How does a small protein hold on to a surface that is greasy in one spot and charged in the next? That is the problem this site poses. The target is the recombination protein NinG from Enterobacteriaceae, and the sequence shown may be one domain of it. The site centers on a loop, His88 to Ile99. Trp98 offers a broad aromatic face, with Leu90, Pro91, Ile93 and Ile99 adding more nonpolar surface. The loop's backbone also has polar groups looking for partners. Around it sit charges: Asp89 in the loop, and Arg130, Glu148, Lys149 and Arg190 on helices. A binder has to cover the grease without wasting the charges.

Everything here is computed, the structures as well as the verdicts on whether a change strengthens, weakens or preserves binding; nothing is measured.

Target: MHKPTQRRCKICRAKFTPQFENHRWCCQEHGAEFALLELGKKKEKQRQEKAKKERAAWRKRKAAVKPLSHWEDLTQRVVNDYIRERDHDLPCISCGTWITVRWEAGHFRSRGAASHLRYNEDNIHKQCHRCNDELSSNAIPYRIGLVEKIGPERVEALENNNKPHRFTREELESIRRHYSALRRALLKKREAA

Our starting binder has 63 residues and is largely helical. Helix 1 lies against Trp98, while helix 3 reaches the loop and Glu148. It is the first current lead.

Starting binder: MSEANLRIAKRYHLRLLAARSVGEVDAVLEEFRSRDEDRLPEYVARRLFRFGRAVQAEIRARS

Predicted complex (target, then binder):
């Protein structure tokens, strides 16, 4: 027969011979004390889980009161980041410069004139700061460059697309997920090259 | 395109920008055509040629 393995009491650390698999105390008094400690651990875990759920619910309520324009602007920033990454190796769509203080994502048809196209990939291209801001998008060279980049048929499709569309919060979230993933993939591909 | 090839495109762009005459632009574009054009994507090469022609037009307008 093997000698019984001794354990240390979780309360007093005294060695004792366990009588069953989960025996963690040396005496009845310390068994009761151990049970109280375990109940306290359980209650603390439950309190932390409840607090986590309450914080999550509060964040949802806070997001729900933001105006649609907040989500539109957030989505535009995500799409614009993707466009600058897509066009990373290309010059300005309008003037063809490789040098600027800041790269922009310029719209062929403006967000004000064609809000239904504001997230359309064919309608947004990398543009230098001067063309975008100082020359008010520099529209004539933009069109010439765009025809050269994507062809006249796709440019005419943009010009002829006048079907209004109002984006829902759900559509905007889907657009953000999609273009965030595309941008991450482009970054990974460029790092591996 | 590779970072090395992107640097090639930027170098030609800066040389075109610095050109002071139509002939200087032609010389830069001829060197690009003969030495490095095949190393860049076709669209990028076309944009360099278009930029060179725009520089020439600007030079002609000032003279």
């Amino acid at each position: 027969m093997h000698k019984p393995t001794q354990r240390r009491c979780k309360i007093c650390r005294a060695k004792f011979t366990p009588q069953f698999e989960n025996h963690r105390w040396c005496c009845q008094e310390h068994g009761a004390e151990f049970a109280l400690l375990e109940l306290g651990k359980k209650k603390e875990k439950q309190r932390q889980e409840k607090a986590k759920k309450e914080r999550a619910a509060w964040r949802k309520r806070k997001a729900a009161v933001k105006p649609l324009s907040h989500w539109e602007d957030l989505t535009q920033r995500v799409v614009n980041d993707y466009i600058r990454e897509r066009d990373h190796d290309l010059p300005c769509i309008s003037c063809g410069t490789w040098i600027t203080v800041r790269w922009e994502a310029g719209h062929f048809r403006s967000r004000g004139a064609a809000s239904h196209l504001r997230y359309n990939e064919d309608n947004i291209h990398k543009q230098c700061h001067r063309c975008n801001d100082e020359l008010s998008s520099n529209a004539i060279p933009y069109r010439i460059g765009l025809v050269e980049k994507i062809g006249p048929e796709r440019v005419e499709a943009l010009e002829n697309n006048n079907k209004p569309h109002r984006f829902t919060r759900e559509e905007l979230e889907s657009i953000r997920r999609h273009y965030s993933a595309l941008r991450r993939a482009l970054l990974k591909k460029r790092e591996a090259a | 395109m590779s970072e090395a090839n992107l640097r090639i495109a930027k170098r030609y762009h800066l040389r075109l920008l610095a050109a002071r005459s139509v002939g200087e632009v032609d010389a830069v574009l001829e060197e690009f055509r003969s030495r490095d054009e095949d190393r860049l994507p076709e669209y990028v090469a076309r944009r360099l040629f278009r930029f060179g022609r725009a520089v020439q037009a600007e030079i002609r307008a000032r003279s």

## Mutant 1: positions 13 and 37

The replacements are histidine 13 to serine, on helix 1, and glutamate 37 to glutamine, on helix 2. Predicted affinity flag: flat. The current lead stays.

His13 hydrogen-bonds to the target's Thr97 and to the backbone of Trp98, and rests against both residues. Ser13 keeps only the contact with Trp98. Residue 37 touches nothing steadily in either form. Met1 loses its contacts with Asp89 and Trp98, but Glu3 gains a salt bridge with Arg190, Leu48 reaches Trp98 and Phe51 reaches Gly96. Perhaps these gains offset the losses.

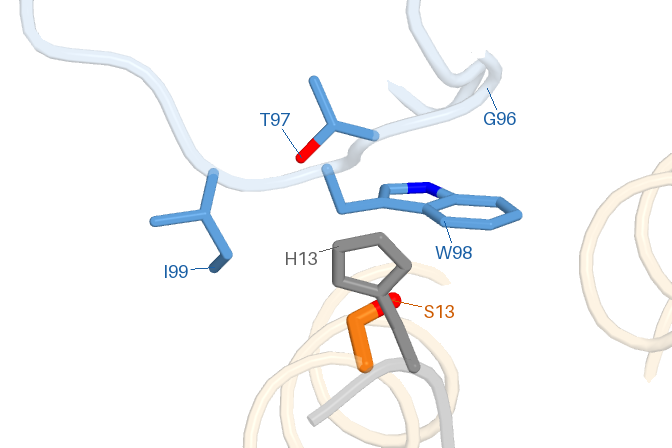
Histidine 13 to serine, with the old side chain in gray, the new one in orange, and target residues Gly96, Thr97, Trp98 and Ile99 in blue. Only one of the repeated predictions is pictured each time, with dashes for its possible hydrogen bonds; only those that persist from model to model count as bonds in the text.

## Mutant 2: positions 3 and 10

Both replacements are on helix 1: glutamate 3 to histidine and lysine 10 to phenylalanine. Logged against the current lead, this mutant is predicted to be worse, so it is set aside.

Glu3 only grazes the target's His88, and His3 finds no steady contact. Lys10 lies along Trp98, whereas Phe10 sits against Ile99. Met1 also loses its backbone hydrogen bond to Asp89 and its contact with Trp98. The lost hold on Asp89 and Trp98 may outweigh the new contact with Ile99, but the two replacements are not separated.

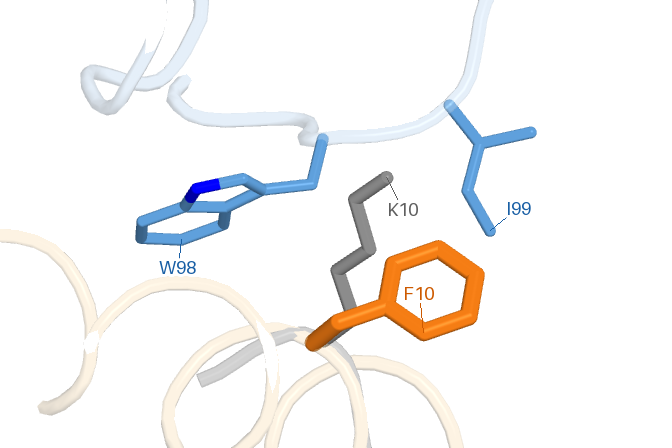
Lysine 10 to phenylalanine, with target residues Trp98 and Ile99.

## Mutant 3: positions 9 and 44

Now alanine 9 to leucine, on helix 1, and valine 44 to proline, on helix 3. With both present, the binder's hold on the target is predicted to tighten. This mutant becomes the current lead.

Ala9 already touches Trp98, and Leu9 does too, with a larger nonpolar side chain. Val44 also meets Trp98; Pro44 keeps that contact and adds Leu90. Met1 gives up Trp98. Extra nonpolar surface against the tryptophan is a plausible reason, though we can't say which replacement matters more.

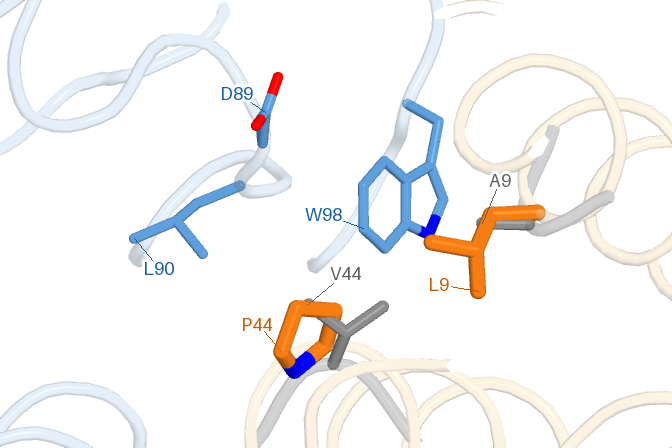
Valine 44 to proline and alanine 9 to leucine, with target residues Asp89, Leu90 and Trp98.

## Mutant 4: positions 10 and 51

The replacements are lysine 10 to leucine, on helix 1, and phenylalanine 51 to serine, on helix 3. Entry note: this mutant is predicted to bind the target far less tightly than the current lead, which stays.

In the lead, Lys10 makes slight contact with Trp98, and Phe51 makes slight contact with Cys95 and Gly96. For the mutant, the model finds no placement it trusts, so new contacts can't be read. Serine is small and polar where an aromatic ring stood, which may hurt, but such light contacts hardly explain so large a drop.

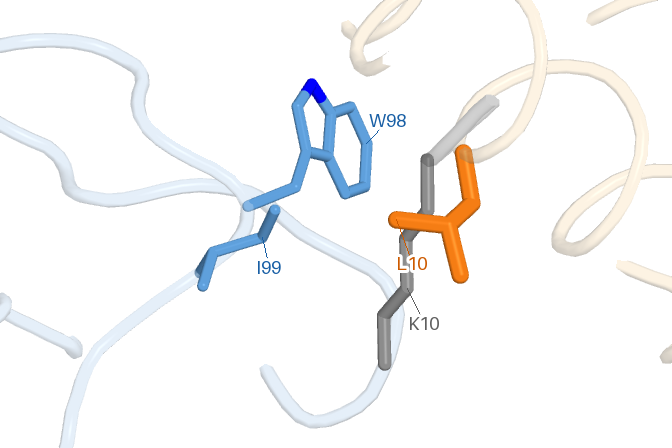
Lysine 10 to leucine, with target residues Trp98 and Ile99.

## Mutant 5: positions 6 and 47

Here we have leucine 6 to glycine, on helix 1, and arginine 47 to tyrosine, on helix 3. Predicted affinity flag: far down. The lead is unchanged.

Leu6 covers parts of Asp89 and Trp98. Arg47 lies against Pro91 and Ile93, and its side chain hydrogen-bonds to the backbone of Cys92 and Ile93. The mutant has no reliable predicted pose. Glycine has no side chain to cover anything, and tyrosine lacks arginine's charge; either loss could contribute.

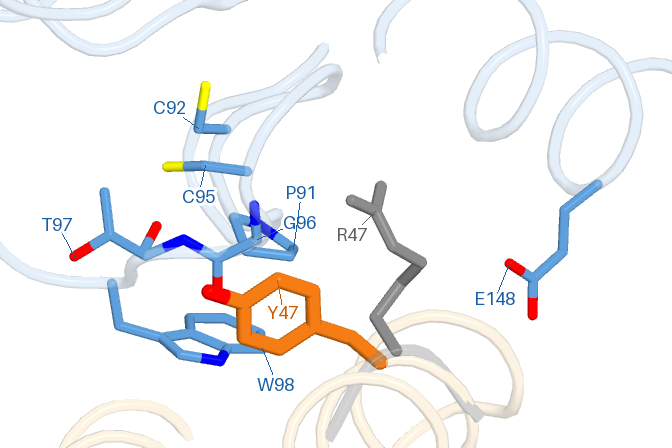
Arginine 47 to tyrosine, laid onto the earlier design's pose, with target residues Pro91, Cys92, Cys95, Gly96, Thr97, Trp98 and Glu148.

## Mutant 6: positions 3 and 44

The replacements are glutamate 3 to leucine, on helix 1, and proline 44 to leucine, on helix 3. Logged against the current lead, the mutant is predicted to be far worse. We keep the lead.

Glu3 only brushes His88, while Pro44 meets Leu90 and Trp98. Again the modelled complex is too uncertain to read. Leucine is nonpolar, as proline is, so the old contacts alone don't explain the size of this loss.

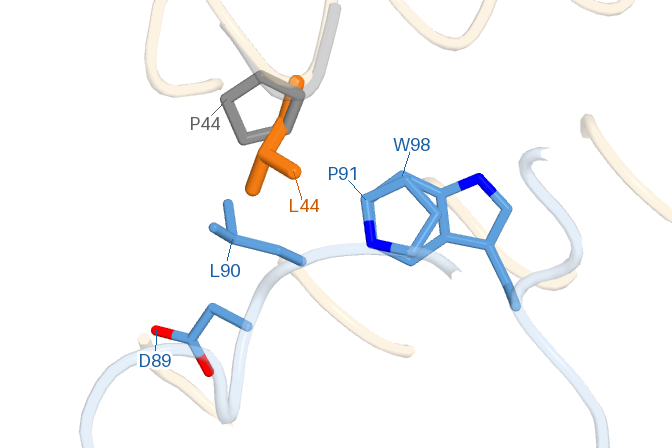
Proline 44 to leucine, laid onto the earlier design's pose, with target residues Asp89, Leu90, Pro91 and Trp98.

## Mutant 7: positions 13 and 50

Histidine 13 to serine returns, now with arginine 50 to valine on helix 3. Provided both are present, the binder's grip is predicted to tighten. This mutant is the new current lead.

Ser13 keeps a hydrogen bond to the backbone of Trp98 but loses histidine's other contacts. Arg50 gives up its salt bridge with Glu148, and Val50 makes only faint contact with Ser94 and Cys95. Meanwhile, Arg47 gains a salt bridge with Glu148, a hydrogen bond to the backbone of Ser94 and contact with Gly96. Pro44 loses Leu90. Arg47 may be making up for the charge lost at 50.

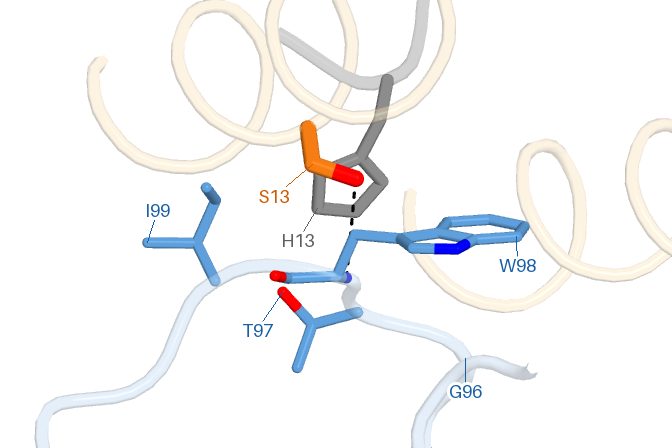
Histidine 13 to serine in the second mutant to carry it, with target residues Gly96, Thr97, Trp98 and Ile99.

## Mutant 8: positions 43 and 51

Both replacements are on helix 3: tyrosine 43 to arginine and phenylalanine 51 to leucine. Entry note: the mutant is predicted to bind far less tightly than the current lead. It is not carried forward.

Tyr43 sits against Leu90, Glu148 and Lys149. Phe51 touches Cys95, Gly96 and Thr97, and its backbone hydrogen-bonds with that of Cys95. No dependable pose emerges for the mutant. Both replacements remove an aromatic ring, which may be the trouble, but we can't apportion the loss.

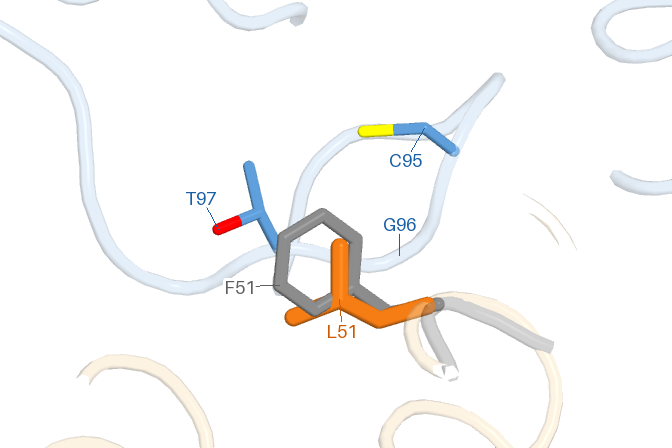
Phenylalanine 51 to leucine, laid onto the earlier design's pose, with target residues Cys95, Gly96 and Thr97.

## Mutant 9: positions 13, 43, 48 and 51

Four replacements arrive together: serine 13 to proline on helix 1, then tyrosine 43 to phenylalanine, leucine 48 to tyrosine and phenylalanine 51 to methionine on helix 3. Predicted affinity flag: far down. The lead holds its place.

Before the change, Ser13 hydrogen-bonds to the backbone of Trp98, Leu48 covers part of Trp98, and Tyr43 and Phe51 make the contacts we have just seen. Afterward, the model can't place the binder with confidence. Proline's side chain can't hydrogen-bond as serine's does, which is one possible cause among four.

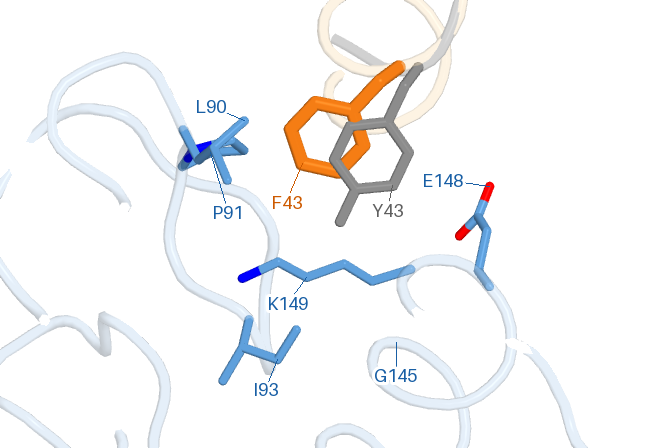
Tyrosine 43 to phenylalanine, laid onto the earlier design's pose, with target residues Leu90, Pro91, Ile93, Gly145, Glu148 and Lys149.

## Mutant 10: positions 6 and 58

We take leucine 6 to tyrosine, on helix 1, and glutamate 58 to leucine, on helix 3. The log against the current lead reads far worse, as a prediction. The lead stays.

This time the contacts are readable. Leu6 touches Asp89 and Trp98; Tyr6 keeps only Trp98. Glu58 forms a salt bridge with the target's Arg130, while Leu58 merely lies against it. Tyr43 also loses Lys149. An uncharged leucine can't replace the ion pair, a likely part of the loss.

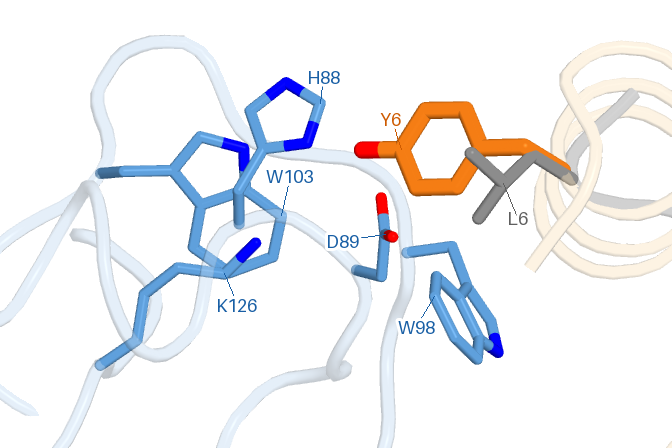
Leucine 6 to tyrosine, with target residues His88, Asp89, Trp98, Trp103 and Lys126.

## Mutant 11: positions 43 and 51

On helix 3, tyrosine 43 goes to phenylalanine and phenylalanine 51 to tyrosine. With both present, the binder's hold is predicted to stay about the same. The current lead is kept.

Phe43 still meets Leu90, Glu148 and Lys149. Tyr51 retains its contacts with Cys95, Gly96 and Thr97, and the backbone hydrogen bond with Cys95. Elsewhere, Lys10 loses Ile99, and Arg47 loses Gly96 and a hydrogen bond to the backbone of Cys92. Both positions remain aromatic, which may be why so little changes.

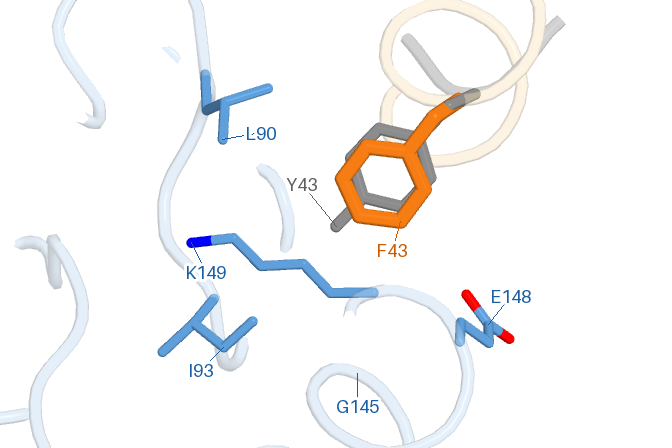
Tyrosine 43 to phenylalanine, with target residues Leu90, Ile93, Gly145, Glu148 and Lys149.

## Mutant 12: positions 6 and 46

The replacements are leucine 6 to arginine, on helix 1, and arginine 46 to methionine, on helix 3. Entry note: this mutant is predicted to bind the target far less tightly than the current lead. It goes no further.

Leu6 covers Asp89 and Trp98, and Arg46 forms a salt bridge with Glu148. The mutant's pose is too uncertain to show what replaces them. Methionine is neutral and can't pair with Glu148, so a lost ion pair may contribute, alongside whatever happens at 6.

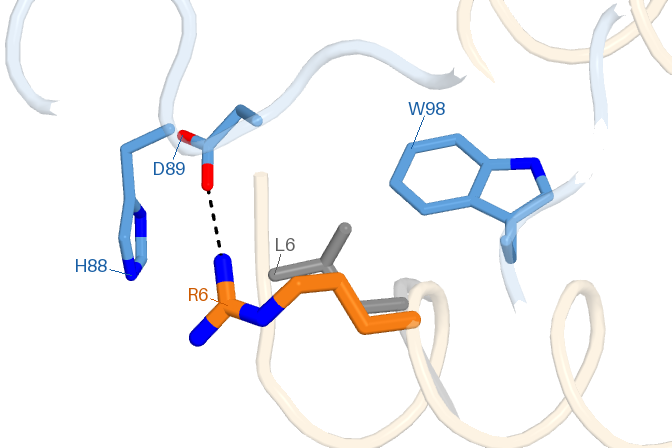
Leucine 6 to arginine, with target residues His88, Asp89 and Trp98.

## Mutant 13: positions 14 and 51

Leucine 14 to alanine, on helix 1, joins phenylalanine 51 to tyrosine, on helix 3. Predicted affinity flag: up. This mutant takes over as the current lead.

Leu14 rests on Ile99, while Ala14 hardly reaches it. Ser13, next door, picks up contact with Ile99. Tyr51 repeats every contact Phe51 makes, including the backbone hydrogen bond with Cys95. Ser13 may cover for the smaller side chain at 14, but these contacts don't fully explain a gain.

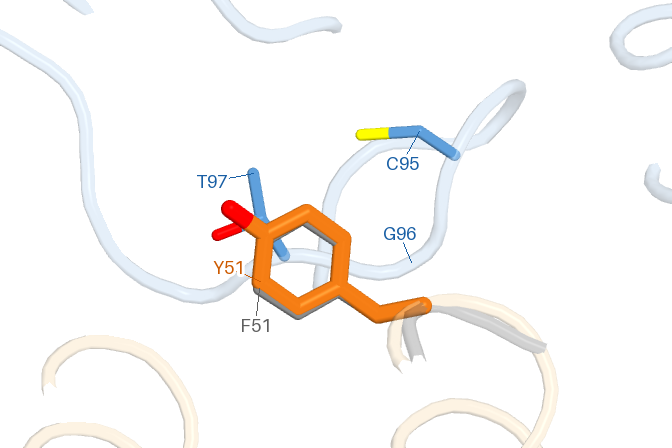
Phenylalanine 51 to tyrosine, with target residues Cys95, Gly96 and Thr97.

## Mutant 14: positions 45 and 47

Both replacements are on helix 3: alanine 45 to valine and arginine 47 to methionine. Logged against the current lead, the mutant is predicted to be far worse. The lead remains.

Residue 45 has no steady contact before or after. Arg47 touches Pro91, Gly96 and Trp98, hydrogen-bonds to the backbone of Cys92, Ile93 and Ser94, and forms a salt bridge with Glu148. Met47 keeps only Pro91 and Gly96. Contacts from Leu6 to Asp89, and from Lys10 and Ser13 to Ile99, also vanish. Neutral, nonpolar methionine can't supply arginine's polar bonds, a probable reason for the loss.

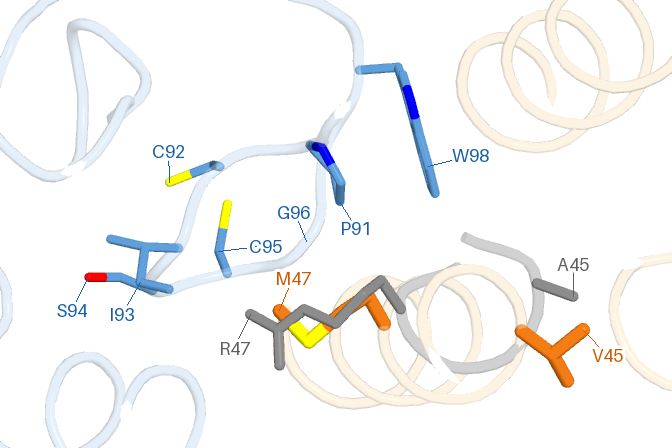
Arginine 47 to methionine and alanine 45 to valine, with target residues Pro91, Cys92, Ile93, Ser94, Cys95, Gly96 and Trp98.

## Mutant 15: positions 13 and 58

Next come serine 13 to phenylalanine, on helix 1, and glutamate 58 to isoleucine, on helix 3. With these in place, the binder's hold is predicted to loosen greatly. The lead is retained.

Ser13 hydrogen-bonds to the backbone of Trp98 and touches Trp98 and Ile99; Glu58 pairs with Arg130. The mutant yields no trustworthy pose. Neither new side chain can form the polar bond of the old one, which may explain the drop without telling us which counts more.

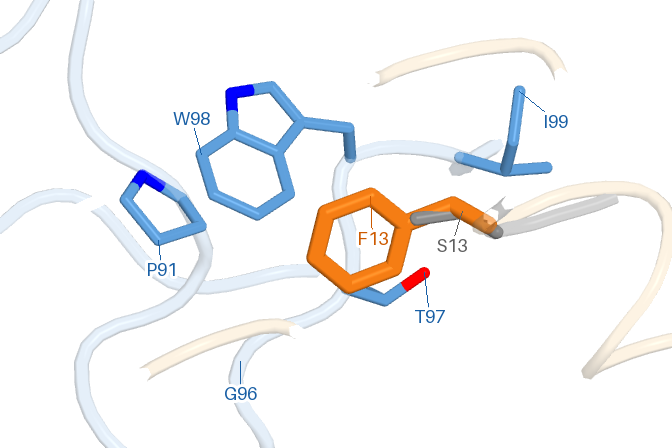
Serine 13 to phenylalanine, laid onto the earlier design's pose, with target residues Pro91, Gly96, Thr97, Trp98 and Ile99.

## Mutant 16: positions 13 and 43

The replacements are serine 13 to histidine, on helix 1, and tyrosine 43 to arginine, on helix 3. Entry note: the mutant is predicted to bind far less tightly than the current lead, so it is dropped.

Ser13 has the contacts just described, and Tyr43 meets Leu90 and Glu148. The new arrangement can't be read with confidence. Histidine is what the starting binder carries at 13, so it isn't unworkable in every background. Arginine's loss of aromatic surface at 43 may matter, but the pair is untangled by nothing here.

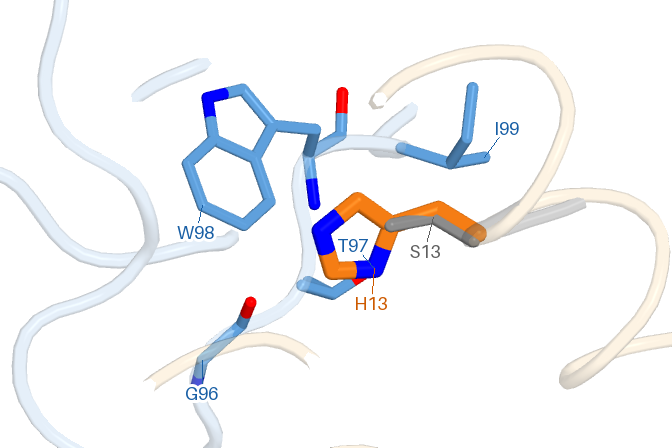
Serine 13 to histidine, laid onto the earlier design's pose, with target residues Gly96, Thr97, Trp98 and Ile99.

## Mutant 17: positions 44 and 48

On helix 3, proline 44 goes to tryptophan and leucine 48 to valine. Predicted affinity flag: far down. The current lead stands.

Pro44 and Leu48 both lie against Trp98. With the mutant's pose unresolved, we can't see what becomes of them. Tryptophan is much larger than proline, and valine is smaller than leucine, so a poorer fit around Trp98 is a reasonable guess.

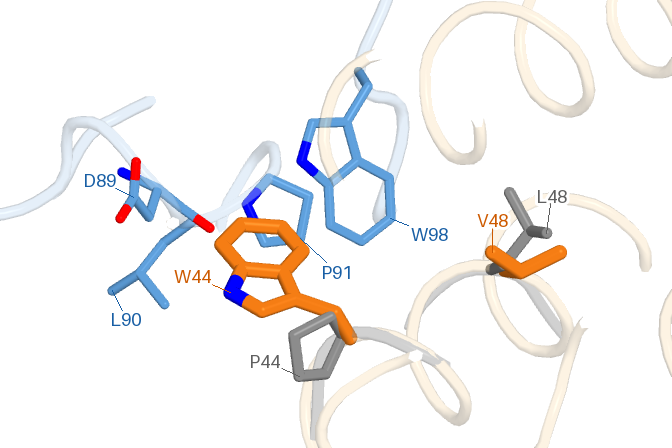
Proline 44 to tryptophan and leucine 48 to valine, laid onto the earlier design's pose, with target residues Asp89, Leu90, Pro91 and Trp98.

## Mutant 18: positions 17, 40, 45 and 54

Four replacements again: leucine 17 to alanine on helix 1, leucine 40 to phenylalanine in a loop, and alanine 45 to valine and alanine 54 to glycine on helix 3. Logged against the current lead, this mutant is predicted to be better, and it becomes the lead.

Leu17 just reaches Ile99 and Ala54 just reaches Cys95; their replacements reach nothing. Positions 40 and 45 have no steady contact in either form. Tyr51 even loses its backbone hydrogen bond with Cys95. The contacts don't explain this gain, and nothing separates the four.

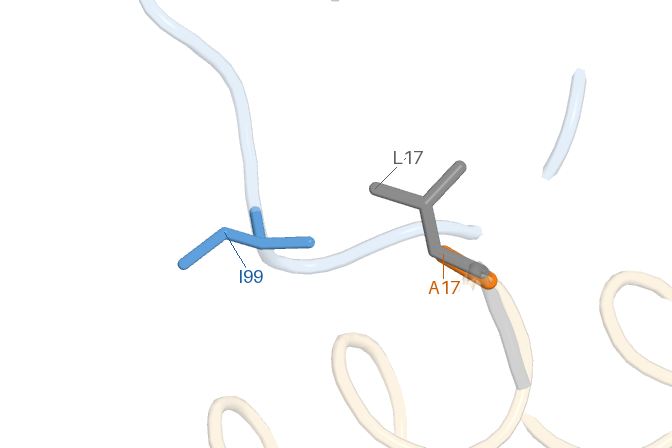
Leucine 17 to alanine, with target residue Ile99.

## What this target wants

The last mutant is the overall best, predicted to bind far more strongly than the starting binder.

Best design: MSEANLRILKRYSARLAAARSVGEVDAVLEEFRSRDEDRFPEYPVRRLFVYGRGVQAEIRARS

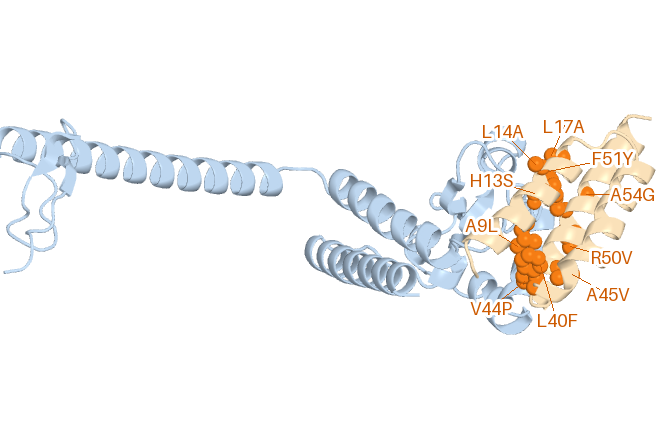
The whole final complex, with the target in pale blue, the binder in pale orange, and side chains that differ from the start shown as orange spheres.

So what do the predictions favor? First, nonpolar cover for Trp98: leucine at 9 and 48 and proline at 44, with Lys10 alongside. Leucine and tryptophan at 44, and tyrosine and valine at 48, all appear in much weaker mutants, though always with company. Leucine also looks best at 6, where it meets Asp89; glycine, tyrosine and arginine each coincide with large losses.

Second, charges matched to their partners. Arg46 and Arg47 pair with Glu148, and Glu58 with Arg130. The case for Arg47 is the strongest: it also hydrogen-bonds to the loop's backbone, both replacements fare far worse, and valine 45, which accompanies one of them, later sits in an improved mutant. Neutral side chains at 46 and 58 are best avoided, with the caution that each was tried alongside another change.

Third, aromatic rings at 43 and 51. Tyrosine and phenylalanine seem interchangeable at 43, while arginine there twice accompanies a large loss. At 51 either ring serves, whereas serine, leucine and methionine all appear in much weaker mutants.

Finally, small side chains near Ile99. Serine suits 13, where it also bonds to the backbone of Trp98; proline, phenylalanine and histidine fare badly in later leads, again in company. Alanine is accepted at 14 and 17. The gains that came with valine 50 and with the last four replacements are real only as predictions, and their causes remain open.